# Mutating a nanobody against acetyl-coenzyme A synthetase

The target, acetyl-coenzyme A synthetase or a portion of it, has this sequence: MGRKDDVIKSSGYRIGPFEVESALLEHEAVLEAAITGVPDPIRGQIVKATIVLKAGYLPSDALKREIQNHVKRVTAPYKYPRLIDFTESLPKTASGKIRRAALR

The starting design is a 119-residue nanobody: QVKLQESGGGLVQPGGSLRLSCASSVPISSFNVMGWYRQAPGKQRELVAGITRTGIASYADSVKGRFTISRDDAKNTVFLQMNSLTTEDTAVYYCNAIINRRRSEQDYWGQGTQVTVSS

The two are predicted to dock like this:
Amino acid sequence: MGRKDDVIKSSGYRIGPFEVESALLEHEAVLEAAITGVPDPIRGQIVKATIVLKAGYLPSDALKREIQNHVKRVTAPYKYPRLIDFTESLPKTASGKIRRAALR
Amino acid sequence: QVKLQESGGGLVQPGGSLRLSCASSVPISSFNVMGWYRQAPGKQRELVAGITRTGIASYADSVKGRFTISRDDAKNTVFLQMNSLTTEDTAVYYCNAIINRRRSEQDYWGQGTQVTVSS
């Protein structure tokens, strides 16, 4: 997770996925989260979060913004996920590890 | 002890409206999230609308644009305004409230109120 090739390069910044994932998991609505970098024609890459919500929470643009603001507050303003997808489950390997390649 | 009481259900024609209320015996600021579930005969209970302590409302796709959830903390009540009802909205509607504690959840349920949409 701290490997150099896991780093997301966005608009000249270097963003570690683990720090962003940890911030997401602190949010009361978030059950599971995975961070990936996805190509962007302007920024090179942007941060994408794939999130499983806890019971009682439903997807919405307002909830996306609250989660984004949380990440900005607890990490840095440039580290927030510009894309958020809500899903019912994260893809896993047979060993139970998240298959992040499936999330790009 | 936490008690949730729903009201406002009934029989309505397609295209009609109903407003459900859920009164809480304790301040609703005590809950992390409150919401409405519904269960039609033979189907699984589904979450249709939720509202956070800070007032962020979210909806299932099947009800977006037709249903509005709201809260009135002074009255300890959560509401569900249901417009443009169809027969597929026929169900028992349950109020739910959740407290997230460390590594656990405590949830509370009302007894349910029947909504029937038929011509």

Numbering runs sequentially along each chain, without an antibody scheme. All structures and binding effects here are model predictions, not experimental findings.

The nanobody sits mainly against a target loop. Its CDR1 residue V33 packs on target G56 and Y57, framework L47 on G56 and L58, CDR2 T52 on Y57, and CDR3 I98 on A55. Binder N32 hydrogen-bonds to target E28, and binder S58 to target L58 and S60. Binder I56 reaches a helix on the target.

Each mutant is made from, and compared with, the best design so far, called the incumbent. Mutations always refer to the binder.

## 1. I56E/I98V

I56, in CDR2, packs on target helix residues A62, L63 and E66, while I98 rests on target A55. The binder with I56E/I98V is predicted to be a far weaker hit than the incumbent. No reliable pose emerges. Glutamate plausibly suits neither the nonpolar patch nor the acidic E66, though I98V may contribute.

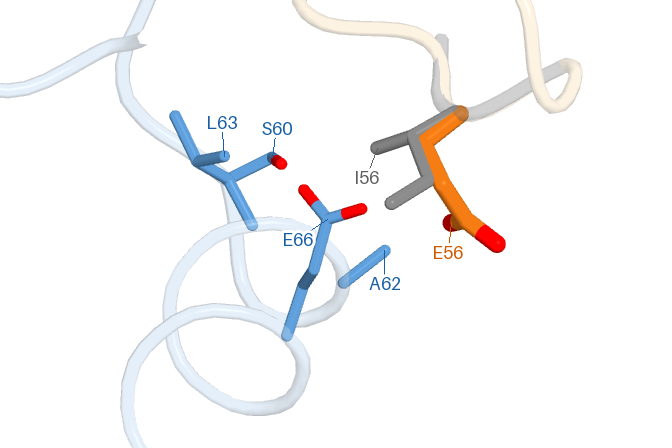
I56E (old side chain gray, new orange) is laid onto the earlier pose beside target A62, L63 and E66 (blue). Throughout, dashed lines are the polar contacts of just the one model drawn; only those that persist from model to model count as bonds in the text.

## 2. I56V/S58R

I56 covers the target helix; S58, also in CDR2, packs on target L58 and hydrogen-bonds to its backbone and to S60. The I56V/S58R mutant should, by prediction, bind far less avidly than the incumbent. Its placement is uncertain. Valine offers less packing surface, and arginine may crowd the loop.

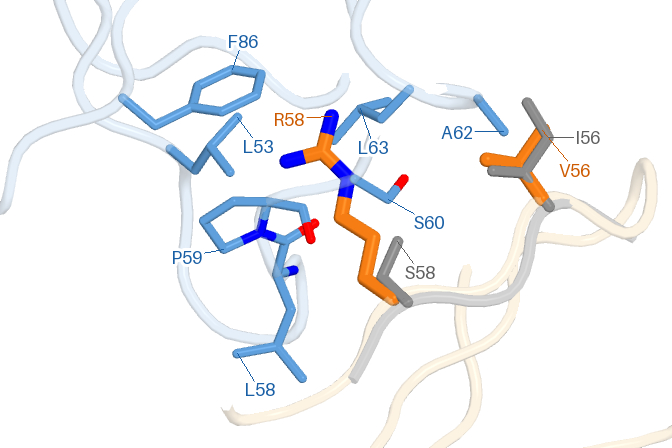
I56V/S58R is laid onto the earlier pose near target L58, S60, A62 and L63.

## 3. V33R/I98L

V33 lies against target G56 and Y57, and I98 against A55. V33R/I98L appears severely detrimental to predicted binding. The model cannot settle on a complex, perhaps because a long, charged arginine fits poorly where a compact valine meets the loop.

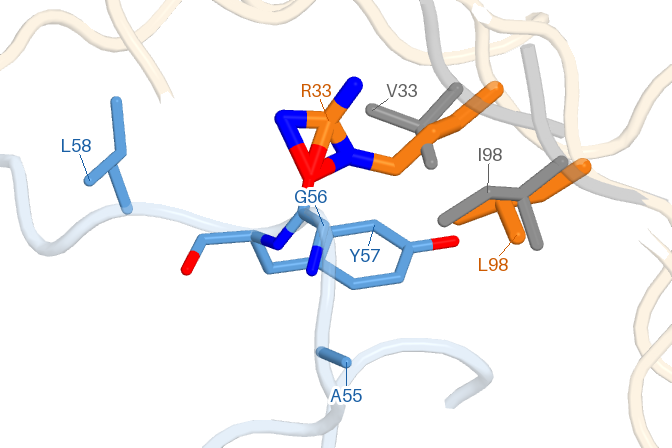
V33R/I98L is shown with target A55, G56 and Y57.

## 4. S58D/S104G

S58 hydrogen-bonds to the target loop, whereas S104 in CDR3 has no steady contact. For the S58D/S104G variant, computed binding is far weaker than the incumbent's. No dependable pose is found. Aspartate may bury a charge against the target backbone, or glycine may loosen CDR3.

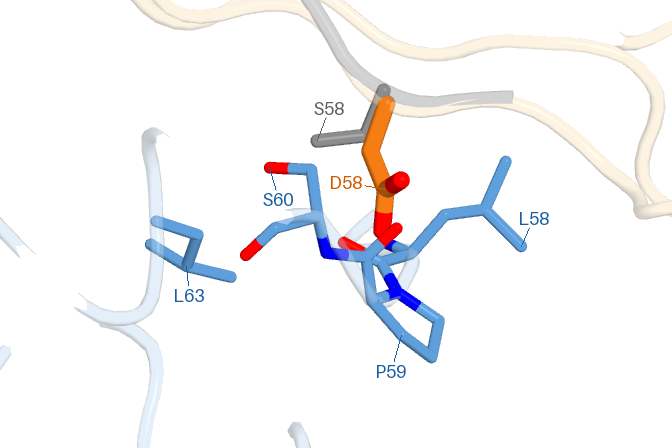
S58D is laid onto the earlier pose beside target L58, P59 and S60.

## 5. A57L/N100D

A57 in CDR2 grazes target S60, and N100 in CDR3 brushes E28, K54 and Y57. The binder with A57L/N100D is modelled as a much weaker hit than the incumbent. It has no trustworthy pose. Repulsion from target E28 or excess bulk in CDR2 could be responsible.

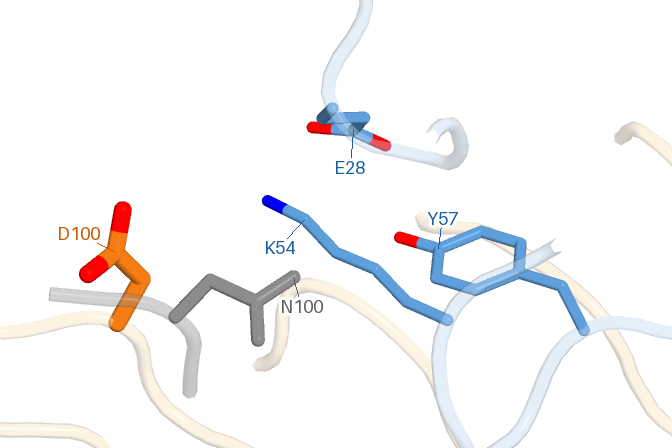
N100D is laid onto the earlier pose near target E28, K54 and Y57.

## 6. N32D/S58R

N32 hydrogen-bonds to target E28, and S58 to target L58 and S60. The N32D/S58R mutant is expected to bind far less avidly than the incumbent. Its docking is unresolved. Aspartate would face another acid, and arginine again may be too large.

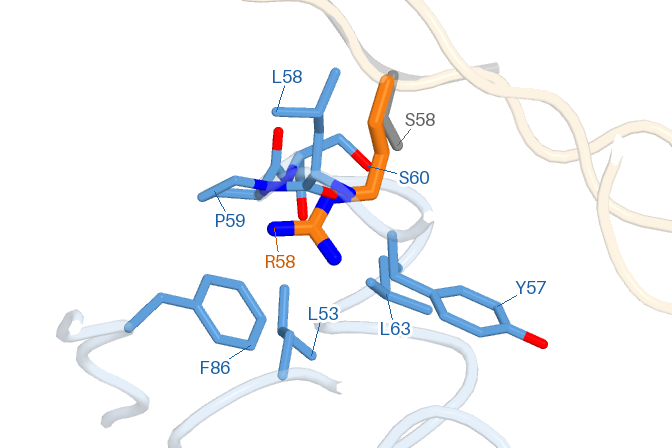
S58R is laid onto the earlier pose among target L58, P59 and S60.

## 7. S58T/Y59I

S58 bonds to the target loop, while its neighbour Y59 only skims target L58. In the model, S58T/Y59I appears strongly detrimental to binding. No convincing pose results. Threonine keeps the hydroxyl, so its added branch may be awkward, or the loss of tyrosine may unsettle the binder.

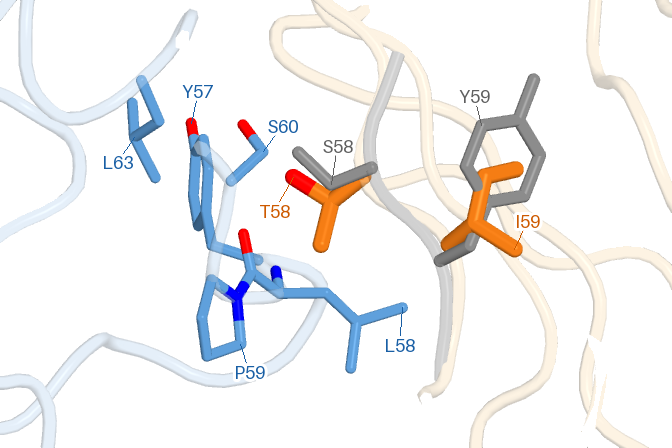
S58T/Y59I is laid onto the earlier pose beside target L58, P59 and S60.

## 8. N32S/T52V

N32 hydrogen-bonds to target E28, and T52 packs on target Y57. The N32S/T52V variant's predicted binding is far weaker than the incumbent's. The pose is indeterminate. Valine has threonine's shape without its hydroxyl, which might support CDR2, but this pair cannot separate the two mutations.

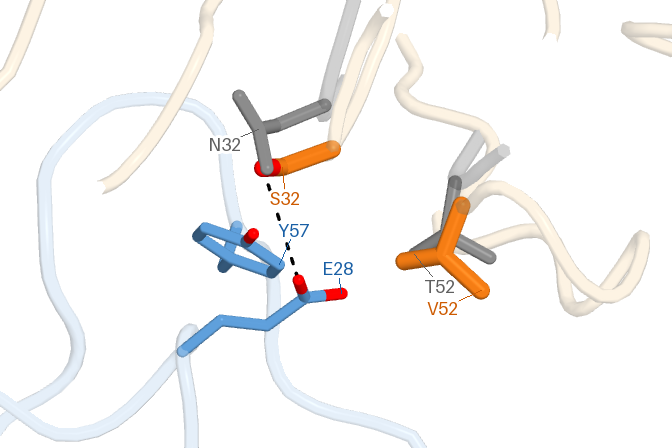
N32S/T52V is shown with target E28 and Y57.

## 9. S58T/Y59R

S58 and Y59 both meet target L58, the first closely and the second lightly. The binder with S58T/Y59R is computed to be a far weaker hit than the incumbent. Again no pose is secure. Suspicion falls on the threonine shared with mutant 7, although both mutants also lose Y59.

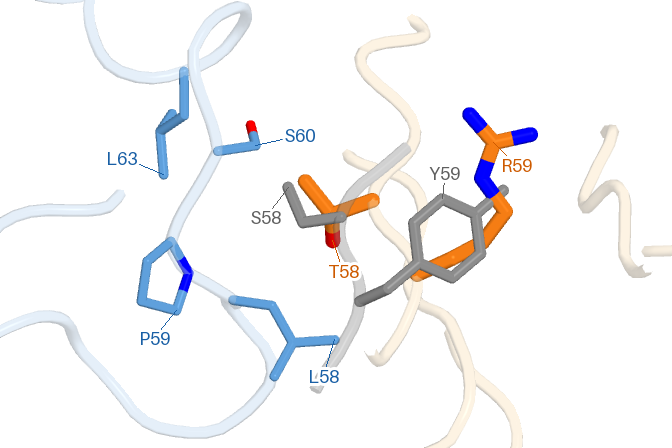
S58T/Y59R is laid out with target L58, P59 and S60.

## 10. N32S/D107E

N32 bonds to target E28; D107 in CDR3 has no lasting contact. The N32S/D107E mutant should bind far more avidly than the incumbent in the model, and replaces it. S32 keeps the E28 bond and adds one from its own backbone to target Y57, while E107 stays unengaged. The smaller serine may let CDR1 settle closer, though its effect is not isolated. T52V now looks the likelier problem in mutant 8.

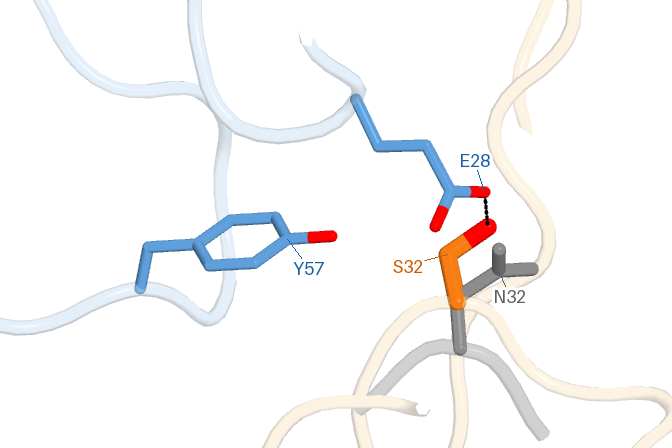
N32S is shown beside target E28 and Y57.

## 11. S32R/I98T

S32 bonds to target E28 and Y57, and I98 packs on A55. S32R/I98T appears detrimental to predicted binding. R32 packs on E28 and Y57 and hydrogen-bonds to Y57, but forms no salt bridge, and T98 loses steady contact. The lost nonpolar packing or arginine's bulk may explain the decline.

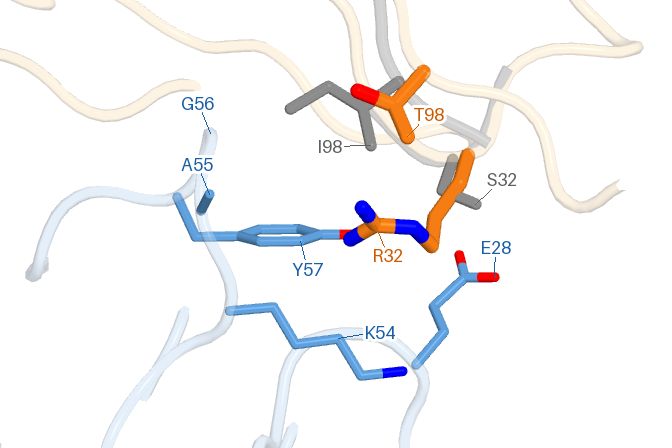
S32R/I98T is shown with target E28, A55 and Y57.

## 12. A57P/S58D

A57 lightly touches target S60, and S58 bonds to target L58 and S60. For the A57P/S58D variant, modelled binding is much weaker than the incumbent's. No credible pose remains. Proline may distort the CDR2 backbone, and aspartate again brings charge to the loop.

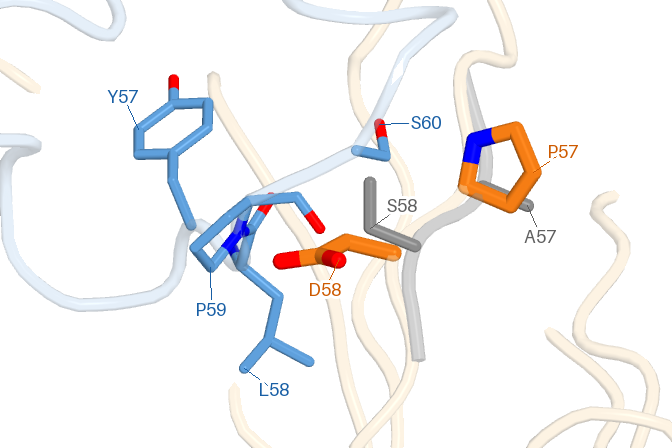
A57P/S58D is laid onto the earlier pose near target L58, P59 and S60.

## 13. V33G/Y59R

V33 packs on target G56 and Y57; Y59 grazes target L58. The binder with V33G/Y59R is predicted to be a far weaker hit than the incumbent. It cannot be placed with confidence. Glycine removes a central packing side chain, a plausible cause, though Y59R may share the blame.

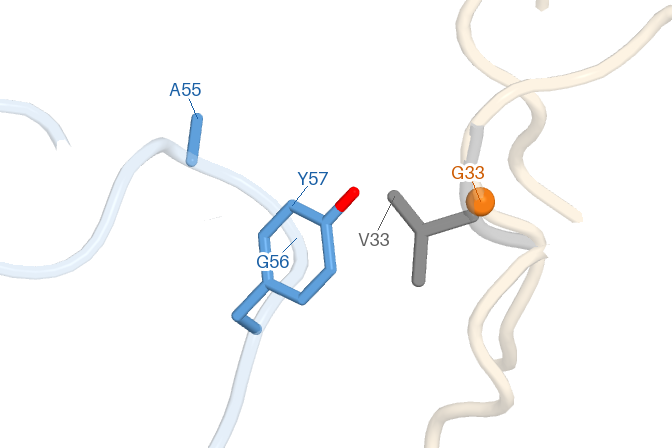
V33G is laid onto the earlier pose beside target A55, G56 and Y57.

## 14. E105Q/E107K

In CDR3, E105 just reaches target A55, and E107 makes no steady contact. The E105Q/E107K mutant is expected to bind more avidly than the incumbent, and is carried forward. Q105 packs on A55 and hydrogen-bonds to its backbone, while K107 grazes it. Binder N100 gains a bond to target Y57, and I98 loses its A55 packing. Unlike glutamate, glutamine can donate a hydrogen bond to a backbone carbonyl, which may help, as may the shift in charge.

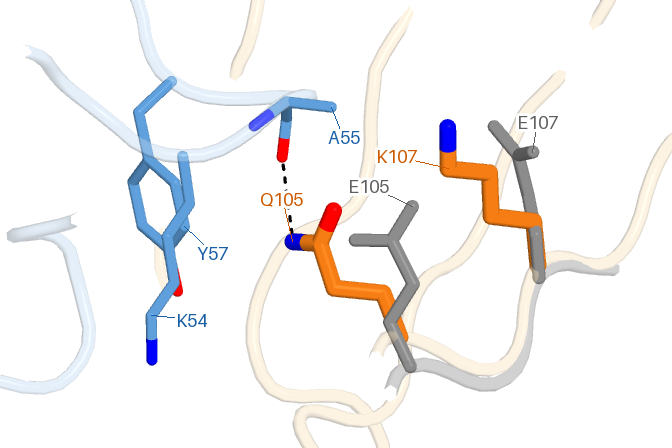
E105Q/E107K is shown with target K54, A55 and Y57.

## 15. G50R/I56L

G50 in CDR2 skims target G56 and L58, and I56 packs on the target helix. G50R/I56L appears highly detrimental to computed binding. No stable placement is found. Arginine probably lacks room where glycine sits, so this says little about leucine alone.

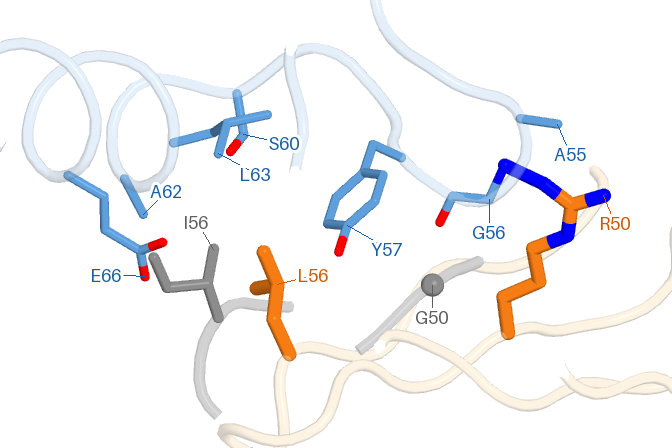
G50R/I56L is shown with target G56, A62, L63 and E66.

## 16. A57G/S58G

A57 grazes target S60, while S58 packs on target L58 and bonds to its backbone and to S60. The A57G/S58G variant's predicted binding is stronger than the incumbent's, so it takes over. Binder G57 still grazes S60, and G58 only brushes target L58 and P59; the model also gains a bond from the S32 backbone to target Y57. The local contacts do not explain the improvement. Two glycines may let CDR2 fit the loop with less strain.

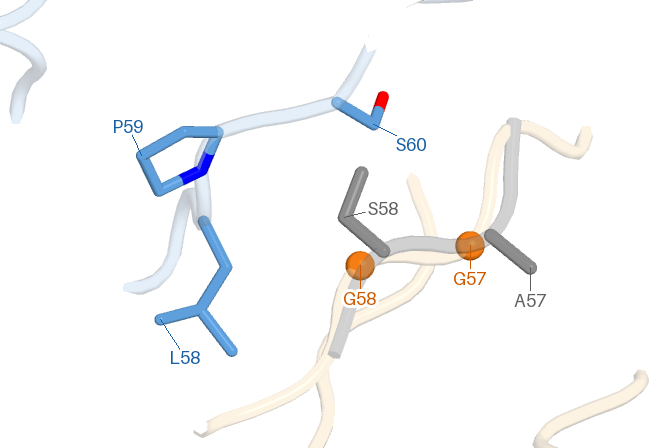
A57G/S58G is shown beside target L58, P59 and S60.

## 17. G58N/Y59I

G58 brushes target L58 and P59, and Y59 brushes L58. The binder with G58N/Y59I is modelled as a weaker hit than the incumbent. N58 packs on and hydrogen-bonds to target L58 and S60, and I59 still skims L58, but binder I56 loses its packing on L63. A side chain at position 58 may buy local bonds at the cost of the helix contact, though Y59I could also matter.

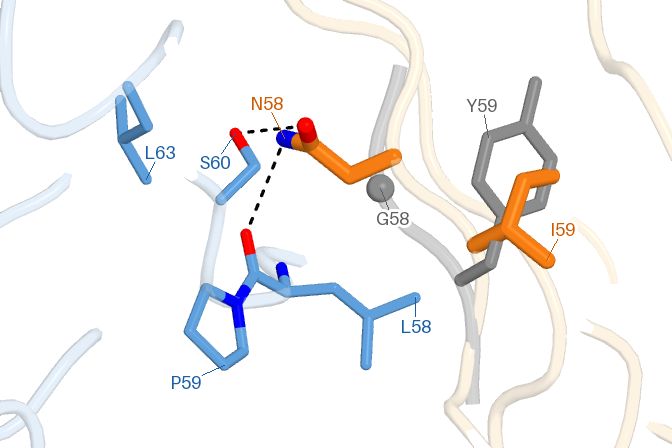
G58N/Y59I is shown with target L58, S60 and L63.

## 18. Y59F/K107Y

Y59 and K107 lightly touch target L58 and A55, respectively. The Y59F/K107Y mutant should, by prediction, bind about as well as the incumbent, which stays. Both contacts remain marginal, suggesting that neither the tyrosine hydroxyl nor the lysine charge is essential.

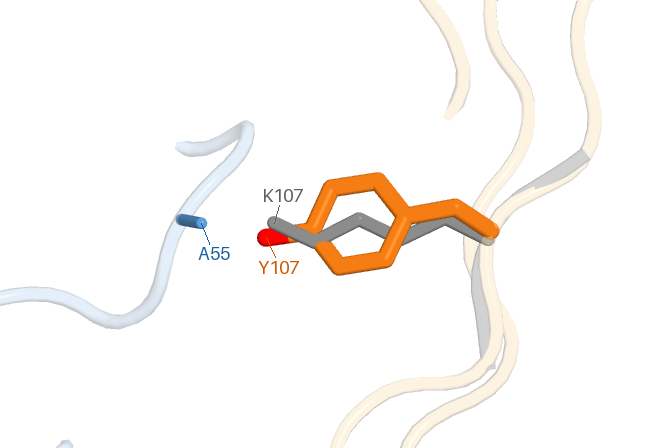
K107Y is shown beside target A55.

## 19. Y59S/N100V

Y59 skims target L58, while N100 hydrogen-bonds to target Y57 and the backbone of E28. Y59S/N100V appears detrimental to predicted binding. S59 keeps the light contact, and V100 trades both bonds for packing on target K54. Binder I98 regains packing on A55 as Q105 loses it. The missing hydrogen bonds are a likely cause, though losing the aromatic ring may contribute.

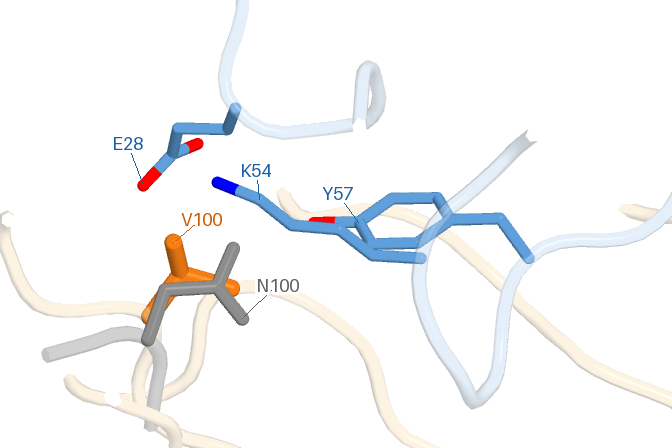
N100V is shown with target E28, K54 and Y57.

## What the target asks of a binder

The best design is mutant 16, which carries N32S/A57G/S58G/E105Q/D107K relative to the start. It has a confidently modelled interface and far stronger predicted binding than the starting nanobody.

Its sequence is: QVKLQESGGGLVQPGGSLRLSCASSVPISSFSVMGWYRQAPGKQRELVAGITRTGIGGYADSVKGRFTISRDDAKNTVFLQMNSLTTEDTAVYYCNAIINRRRSQQKYWGQGTQVTVSS

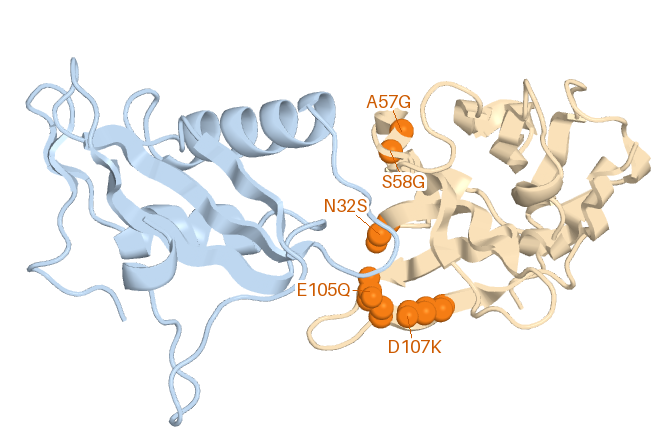
The final complex shows the target in pale blue, the binder in pale orange and the changed side chains as orange spheres.

The predictions favor compact packing on the target loop: binder V33, L47 and T52 cover target G56, Y57 and L58, while binder I56 supplies a nonpolar side chain for the helix. Neutral polar residues suit the edges, with S32 and N100 bonding to target Y57, N100 to the E28 backbone, and Q105 to the A55 backbone. Binder R53 also forms a salt bridge with target E28, and T54 a hydrogen bond with E66, though neither position is varied.

The predictions also favor glycines at binder positions 57 and 58 and tolerate phenylalanine at 59 with tyrosine at 107. They disfavor arginine at 32, 33, 50 or 58, acids at 32, 56, 58 or 100, and the loss of V33 or T52. Because every mutant pairs two mutations, these preferences remain inferences about individual positions.